The target was an FeS cluster biogenesis domain-containing protein from Francisellaceae.

Target sequence: MVEVFDPNNSILEVTVAAAKHFEKHLAKDSNNIGIYVGTKLMGCSGLAYDIDFVTQQPADTTVVDQQGLRFFVSNKSMNFLNGLRIDYVKHDFGLYKLEYTNPNESARCGCGESFTV

Starting antibody Fv, numbered sequentially along each chain: VH: EVQLLESGGGLVQPGGSLRLSCAASGFTFSTAIMSWVRQAPGKGLEWVSSIFAFTDFTYYADSVKGRFTISRDNSKNTLYLQMNSLRAEDTAVYYCARRSILDPNALNAFDVWGQGTTVTVSS VL: QAVLTQPASLSASPGASASLTCTLRSGLNVADEYIYWYQQKPGSPPQYLLRYKSDSNKQQGSGVPSRFSGSKDASANAGILLISGLQSEDEADYYCMINLGNGQVFGGGTKLTVL

This is the structural model for those sequences.
């Protein structure tokens, strides 16, 4: 089996499916300029990814352009987020959700659950 | 060099149809948000329609909903506007425009415009 | 009632300043909006100048001279384009624009004459 990788490793990879999902949300307000990507504390779940659609660059973020979309990646969470891949995939009962693949997760979550969106 | 070139304008009778084209070059068309903006003779600018890159999500001004259809062909780097049931008030210069996403100085502005193509709806 | 109202014309002398207004209709608050400004010379398409939300959130188009600036007059519910040190080349039509819902709305435009 052959995996195809972006030969120019980046802070953030976004699939076409995820980009389509993000564009749908950006389009709800024509003032939106991009997507904030950070982390937030979730009670028994540990950490979760924090996705928000923004009309201005949030403080303390790094700009990453992927799939023609602008992402504002939290500098406070950068050591954890670096190398993150975001996809939009079908889950149980046919519900589509964002899926996060992150080589750094096991270092952060003591309870084993890393993700809600 | 980033360029947009409109074509397909002309004289048409009320109730007629016309299809405008906009050829794009010098940028990645397939990921760009594209729009049509028109200007009636001696009048101001009016946004007509926009099409998004991935969803092909389309939006229209109320004045053209149900009559106009925006579309794109990424293999040809071309934006289209199909105009049906044309009225005298649709007479205008039609501009193809790119909505900026990535230029921090121009976020959500129309940062690239074509020279326009003229549509005249007259008996 | 028009969403954005601009005076039809304005005249000013070379070297002076011009203040172009863009008034939002009742029900919209200028404080909440990004106000975009475009310049259009005869026979040419419009060109993006700048956008203004607040003094801490404003952007100038690439190559647009610093004598063009944005502001707001909250009491008049209006965006303002200020052009200082007017030059003959500034004679043009000027349009304001806002993003509204999933589309855009332009003002009617102001013809600036530099005498």
């Amino acid at each position: 089996m052959v995996e195809v990788f972006d030969p120019n490793n980046s802070i953030l990879e976004v699939t076409v499916a995820a980009a389509k999902h993000f564009e749908k949300h950006l389009a709800k307000d024509s003032n939106n300029i991009g997507i904030y990507v950070g982390t937030k504390l979730m009670g028994c779940s540990g950490l979760a990814y924090d996705i928000d659609f923004v009309t201005q660059q949030p403080a303390d973020t790094t700009v990453v352009d992927q799939q023609g979309l602008r992402f504002f990646v939290s500098n406070k969470s950068m050591n954890f987020l670096n190398g993150l891949r975001i996809d939009y995939v079908k889950h149980d009962f046919g519900l589509y959700k964002l899926e996060y693949t992150n080589p750094n997760e096991s270092a952060r979550c003591g309870c084993g659950e890393s993700f809600t969106v | 060099e980033v360029q947009l070139l409109e074509s397909g304008g002309g004289l048409v009778q009320p109730g007629g149809s016309l299809r405008l084209s906009c050829a794009a070059s010098g940028f990645t068309f397939s990921t760009a948000i594209m729009s049509w903006v028109r200007q009636a003779p001696g009048k101001g600018l009016e946004w007509v329609s926009s099409i998004f890159a991935f969803t092909d999500f389309t939006y229209y001004a109320d004045s053209v909903k149900g009559r106009f259809t925006i579309s794109r062909d990424n293999s040809k780097n071309t934006l289209y506007l199909q105009m049906n049931s044309l009225r005298a008030e649709d007479t205008a210069v039609y501009y193809c425009a790119r909505r900026s996403i990535l230029d921090p100085n121009a976020l959500n502005a129309f940062d690239v415009w074509g020279q326009g193509t003229t549509v005249t709806v007259s008996s | 009632q028009a969403v954005l109202t601009q005076p039809a014309s304005l005249s000013a002398s070379p070297g002076a300043s011009a203040s172009l207004t863009c008034t939002l209709r009742s029900g919209l608050n200028v404080a909440d909006e990004y106000i975009y400004w475009y310049q259009q010379k005869p026979g040419s398409p419009p060109q993006y100048l700048l956008r203004y939300k607040s003094d801490s959130n404003k952007q100038q188009g690439s190559g647009v001279p610093s004598r063009f600036s944005g502001s707001k007059d909250a009491s008049a519910n209006a965006g303002i384009l200020l052009i200082s040190g007017l030059q003959s080349e500034d004679e043009a039509d000027y349009y304001c624009m806002i993003n509204l819902g999933n589309g855009q709305v332009f003002g009617g435009g102001t013809k600036l004459t530099v005498l």

All structures and binding outcomes described here came from computation, and none was measured.

The first mutant, VL Y34L, replaced a CDR-L1 tyrosine that lay against target N31 and T55 and hydrogen-bonded to the backbone of the latter. It came out behind the starting design in the prediction, leaving that design as the current lead. The mutant could not be placed reliably on the target, but the loss of the ring and its hydroxyl was a plausible cause.

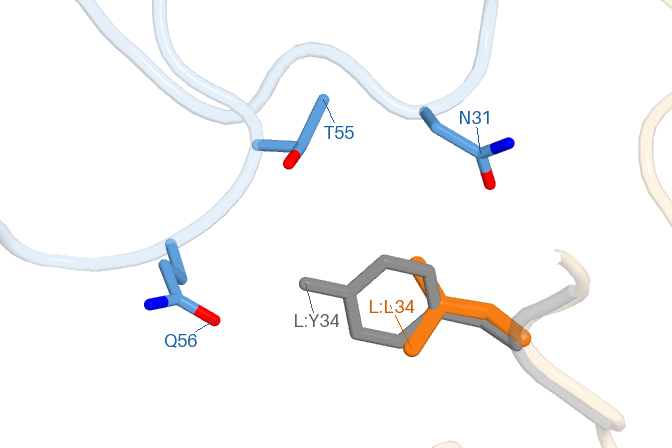
VL Y34L overlaid on the starting pose near target N31, T55 and Q56, with the old side chain gray, the new one orange and target residues blue. Each close-up shows one of several predicted models, with close polar atoms joined by dashes; the text goes by what most predictions agree on, which may be fewer bonds.

VH T31S altered a CDR-H1 threonine that rested on G68 in a target loop. Predicted affinity decreased, and the threonine was kept. No dependable pose emerged, although the methyl group that serine lacks may have been needed to fit closely against the glycine.

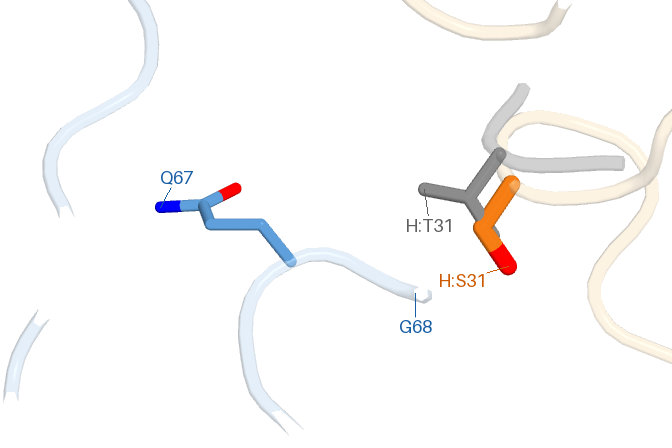
VH T31S beside target Q67 and G68.

In CDR-H2, VH F54L changed a phenylalanine that contacted target helix residues A19, K20 and E23 and loop residue Q67, while its backbone hydrogen-bonded to E23. Predicted affinity increased greatly, and this mutant became the current lead. Leucine preserved the helix contacts and the hydrogen bond, but met target L69 instead of Q67. The smaller, branched side chain probably fitted better beside the helix, where it found a hydrophobic partner.

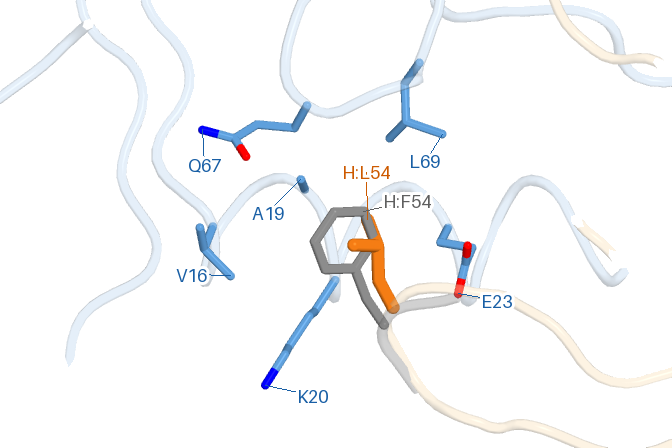
VH F54L among target V16, A19, K20, E23, Q67 and L69.

VL N99Y exchanged a CDR-L3 asparagine that touched target S30 and N31 and formed a hydrogen bond with N31. The mutant came out far behind the current lead in the prediction and was set aside. Its pose was too uncertain to interpret, but tyrosine was probably too bulky to reproduce the short polar contact with this loop.

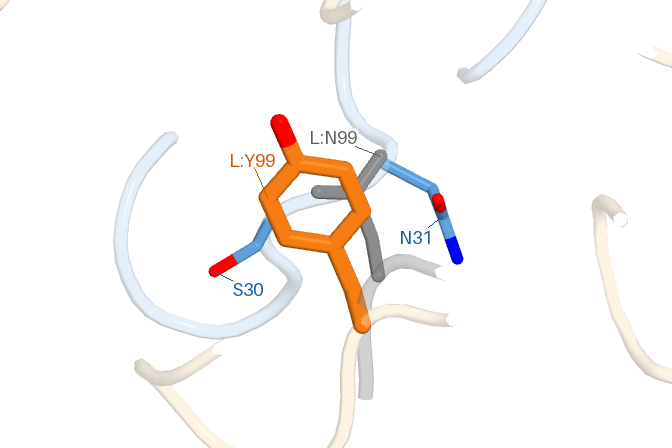
VL N99Y beside target S30 and N31.

In CDR-H3, VH L102R replaced a leucine that lay against target G68 and R70 and hydrogen-bonded to R70 through its own backbone. A large decrease in predicted affinity followed, so leucine stayed. The model gave no trustworthy placement; one likely reason was repulsion between the introduced positive charge and target R70.

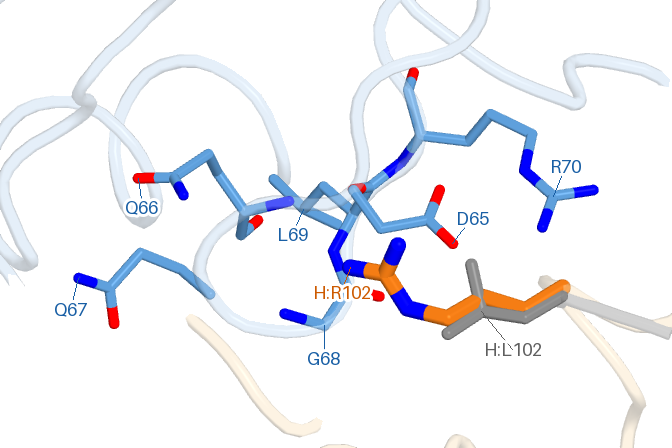
VH L102R overlaid on the current lead's pose, with target residues D65 through R70.

VL Y34R returned to the CDR-L1 tyrosine, which in the current lead contacted target N31 and T55 and hydrogen-bonded to both the backbone and side chain of T55. Predicted affinity decreased, and the change was dropped. Arginine retained only the bond to the target backbone. Elsewhere, VH L54 lost target L69, and VL N99 lost its hydrogen bond to target N31. Together with the leucine mutant at this position, this suggested that the flat aromatic ring mattered and that a hydrogen bond alone could not replace it.

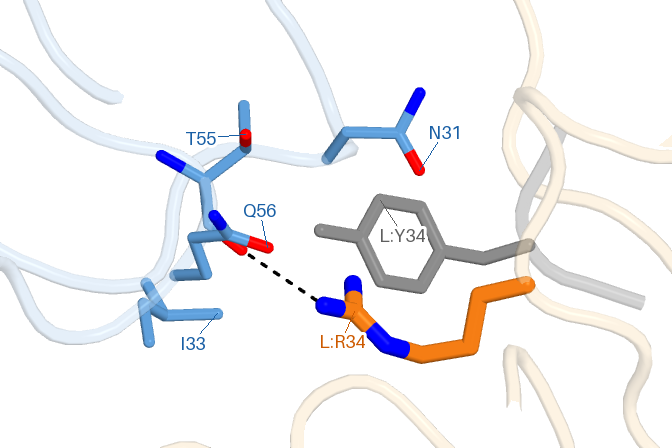
VL Y34R near target N31, I33, T55 and Q56.

VH F52Y added a hydroxyl to a CDR-H2 ring that sat against E23 and A27 of the target helix. This mutant came out ahead in the prediction and took over as the current lead. Tyrosine touched the same residues without a new hydrogen bond, so the contacts did not explain the gain. A more polar ring may simply have suited these surroundings.

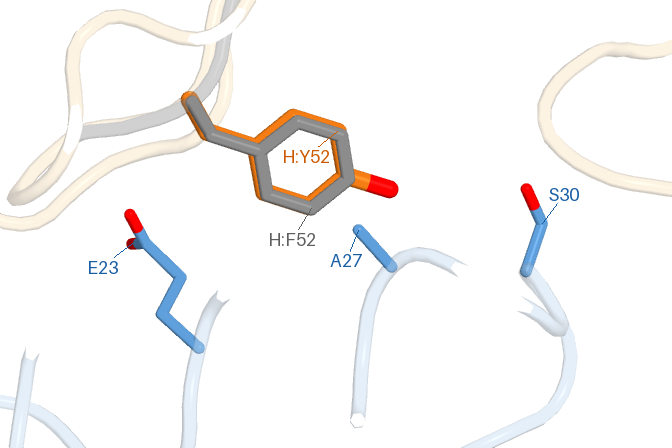
VH F52Y with target E23, A27 and S30.

The neighbouring change, VH A53P, replaced an alanine whose backbone hydrogen-bonded to target E23. Predicted affinity increased, and proline was carried into the current lead. Having no amide hydrogen to donate, proline gave up that bond and instead rested against E23. Its ring may have compensated by adding contact surface and holding CDR-H2 in a suitable shape.

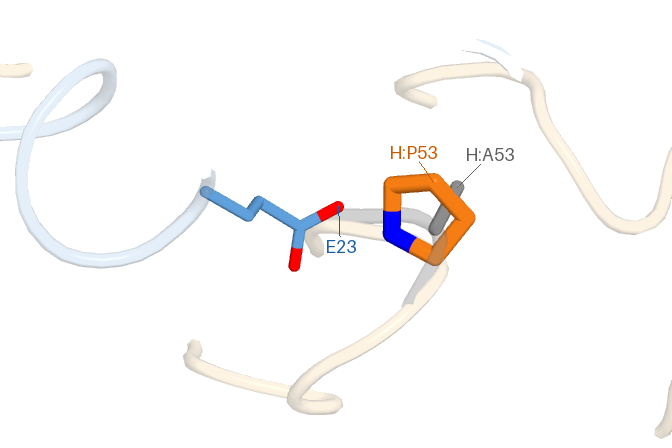
VH A53P beside target E23.

VL G103L put a side chain on a CDR-L3 glycine that only grazed target S30. The prediction was essentially level with the current lead, which was retained. Leucine found no consistent partner. Hydrogen bonds appeared from VH Y52 to target S30 and from VL Y36 to target N31, and VH I101 reached target L69. Meanwhile, VH N108, VL Y34 and VL N102 lost hydrogen bonds to target N31, T55 and S30, respectively. These shifts may have cancelled out.

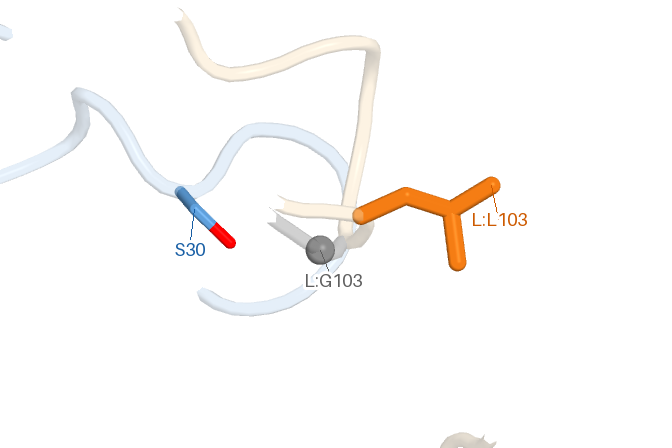
VL G103L beside target S30.

VH P53G removed the proline ring that lay against target E23. This mutant fell behind in the prediction, and proline remained. Glycine made only marginal contact with E23. Proline had thus outranked both alanine and glycine, consistent with a benefit from a stiffer loop, a fuller contact with the helix, or both.

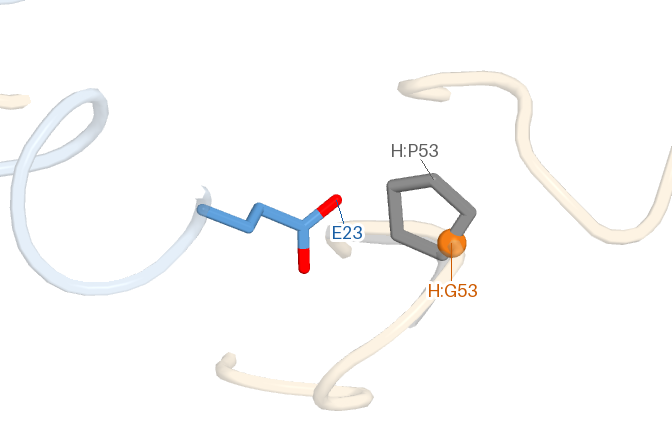
VH P53G beside target E23.

VH L102W enlarged the CDR-H3 leucine that contacted target G68 and R70 and made a backbone hydrogen bond to R70. Predicted affinity hardly moved, and the current lead stood. Tryptophan spread across target D65, G68, L69 and R70, but the hydrogen bond disappeared, as did the packing of VL N57 against target Q56. The broader contact perhaps just offset these losses. Tolerance of so large a residue also suggested that arginine had been penalized for its charge more than its size.

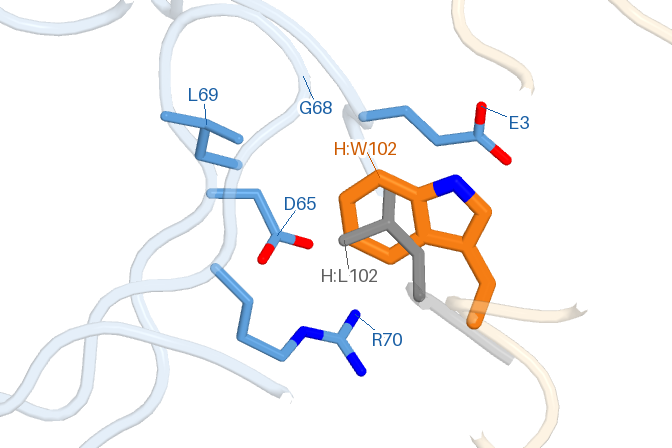
VH L102W among target E3, D65, G68, L69 and R70.

A double mutant combined VH F57I in CDR-H2 with VL N102T in CDR-L3. The phenylalanine had touched target K24, and the asparagine's backbone had hydrogen-bonded to target S30. The pair came out ahead in the prediction, and both changes entered the current lead. Isoleucine kept the K24 contact, while threonine kept the S30 bond and also reached target K28. VH Y59 gained a hydrogen bond to the backbone of target A27, and VH R99 lost one to target S30. The branched side chains may have fitted well along the aliphatic stems of the lysines, but neither change was tested alone, so neither could be given the credit.

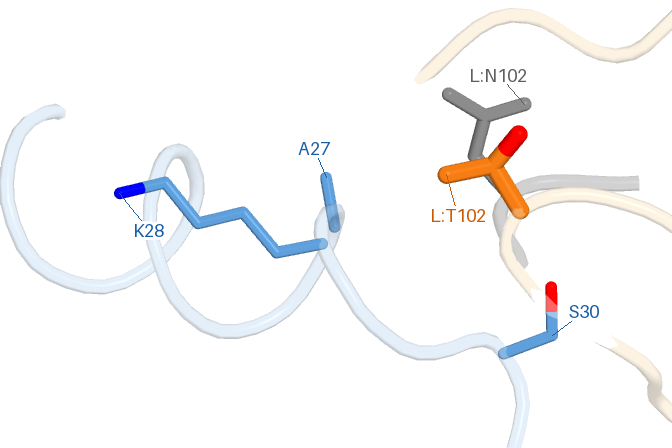
VL N102T near target A27, K28 and S30.

VL E33Y changed a CDR-L1 glutamate that had no persistent contact with the target. Predicted affinity stayed about the same, and the change was not adopted. Tyrosine likewise failed to engage, which probably explained the small effect. VH I57 gained contact with target A27, whereas VL Y34 lost its hold on target T55 and VL N99 its hydrogen bond to target N31.

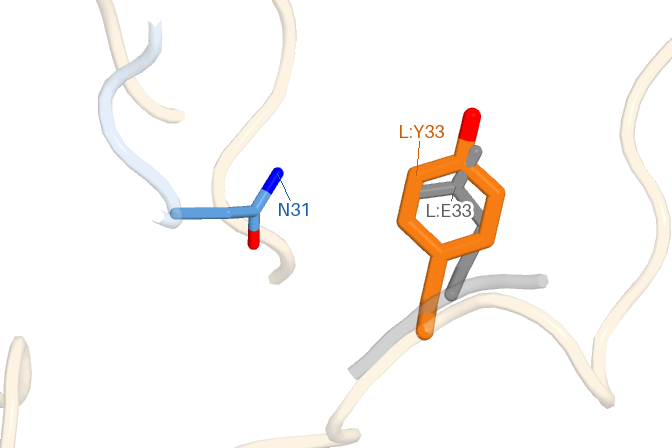
VL E33Y near target N31.

VL G103R replaced the CDR-L3 glycine, whose backbone now hydrogen-bonded to target S30. The mutant came out roughly even in the prediction, and glycine was kept. Arginine merely brushed S30, while VL Q104 formed a hydrogen bond to it, possibly making up for the one lost. As with leucine, a side chain here seemed to have little to engage.

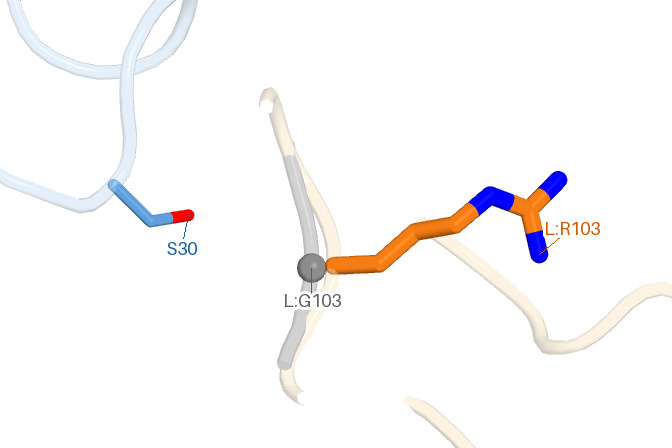
VL G103R beside target S30.

The best design overall carried VH F52Y, A53P, F54L and F57I together with VL N102T. It came out far ahead of the starting design in the prediction, and its interface was modelled with confidence.

Its sequence was: VH: EVQLLESGGGLVQPGGSLRLSCAASGFTFSTAIMSWVRQAPGKGLEWVSSIYPLTDITYYADSVKGRFTISRDNSKNTLYLQMNSLRAEDTAVYYCARRSILDPNALNAFDVWGQGTTVTVSS VL: QAVLTQPASLSASPGASASLTCTLRSGLNVADEYIYWYQQKPGSPPQYLLRYKSDSNKQQGSGVPSRFSGSKDASANAGILLISGLQSEDEADYYCMINLGTGQVFGGGTKLTVL

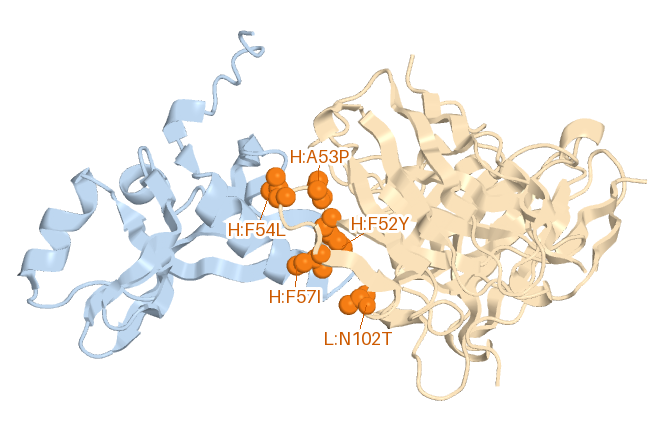
The whole final complex, with the target pale blue, the binder pale orange and the side chains that differ from the start shown as orange spheres.

Taken together, the predictions favored a CDR-H2 fitted closely to the target helix from A19 to A27. This meant leucine rather than phenylalanine at VH 54, within reach of target L69, along with tyrosine at VH 52 and a rigid proline at VH 53. Isoleucine at VH 57 and threonine at VL 102, lying against target K24 and K28, were favored as a pair. VH T55 and Y59 supplied hydrogen bonds to the helix, and VH N108 and VL G101 did so to the target loop around S30, although none of these was varied.

Away from the helix, the predictions favored an aromatic hydrogen-bonding tyrosine at VL 34, a compact polar asparagine at VL 99, threonine at VH 31, and an uncharged hydrophobic residue at VH 102 beside target R70. Larger side chains at VL 33 and VL 103 brought no predicted benefit. The changes most strongly disfavored were arginine at VH 102 and a bulky ring at VL 99, followed by loss of the VL 34 tyrosine, serine at VH 31 and glycine at VH 53.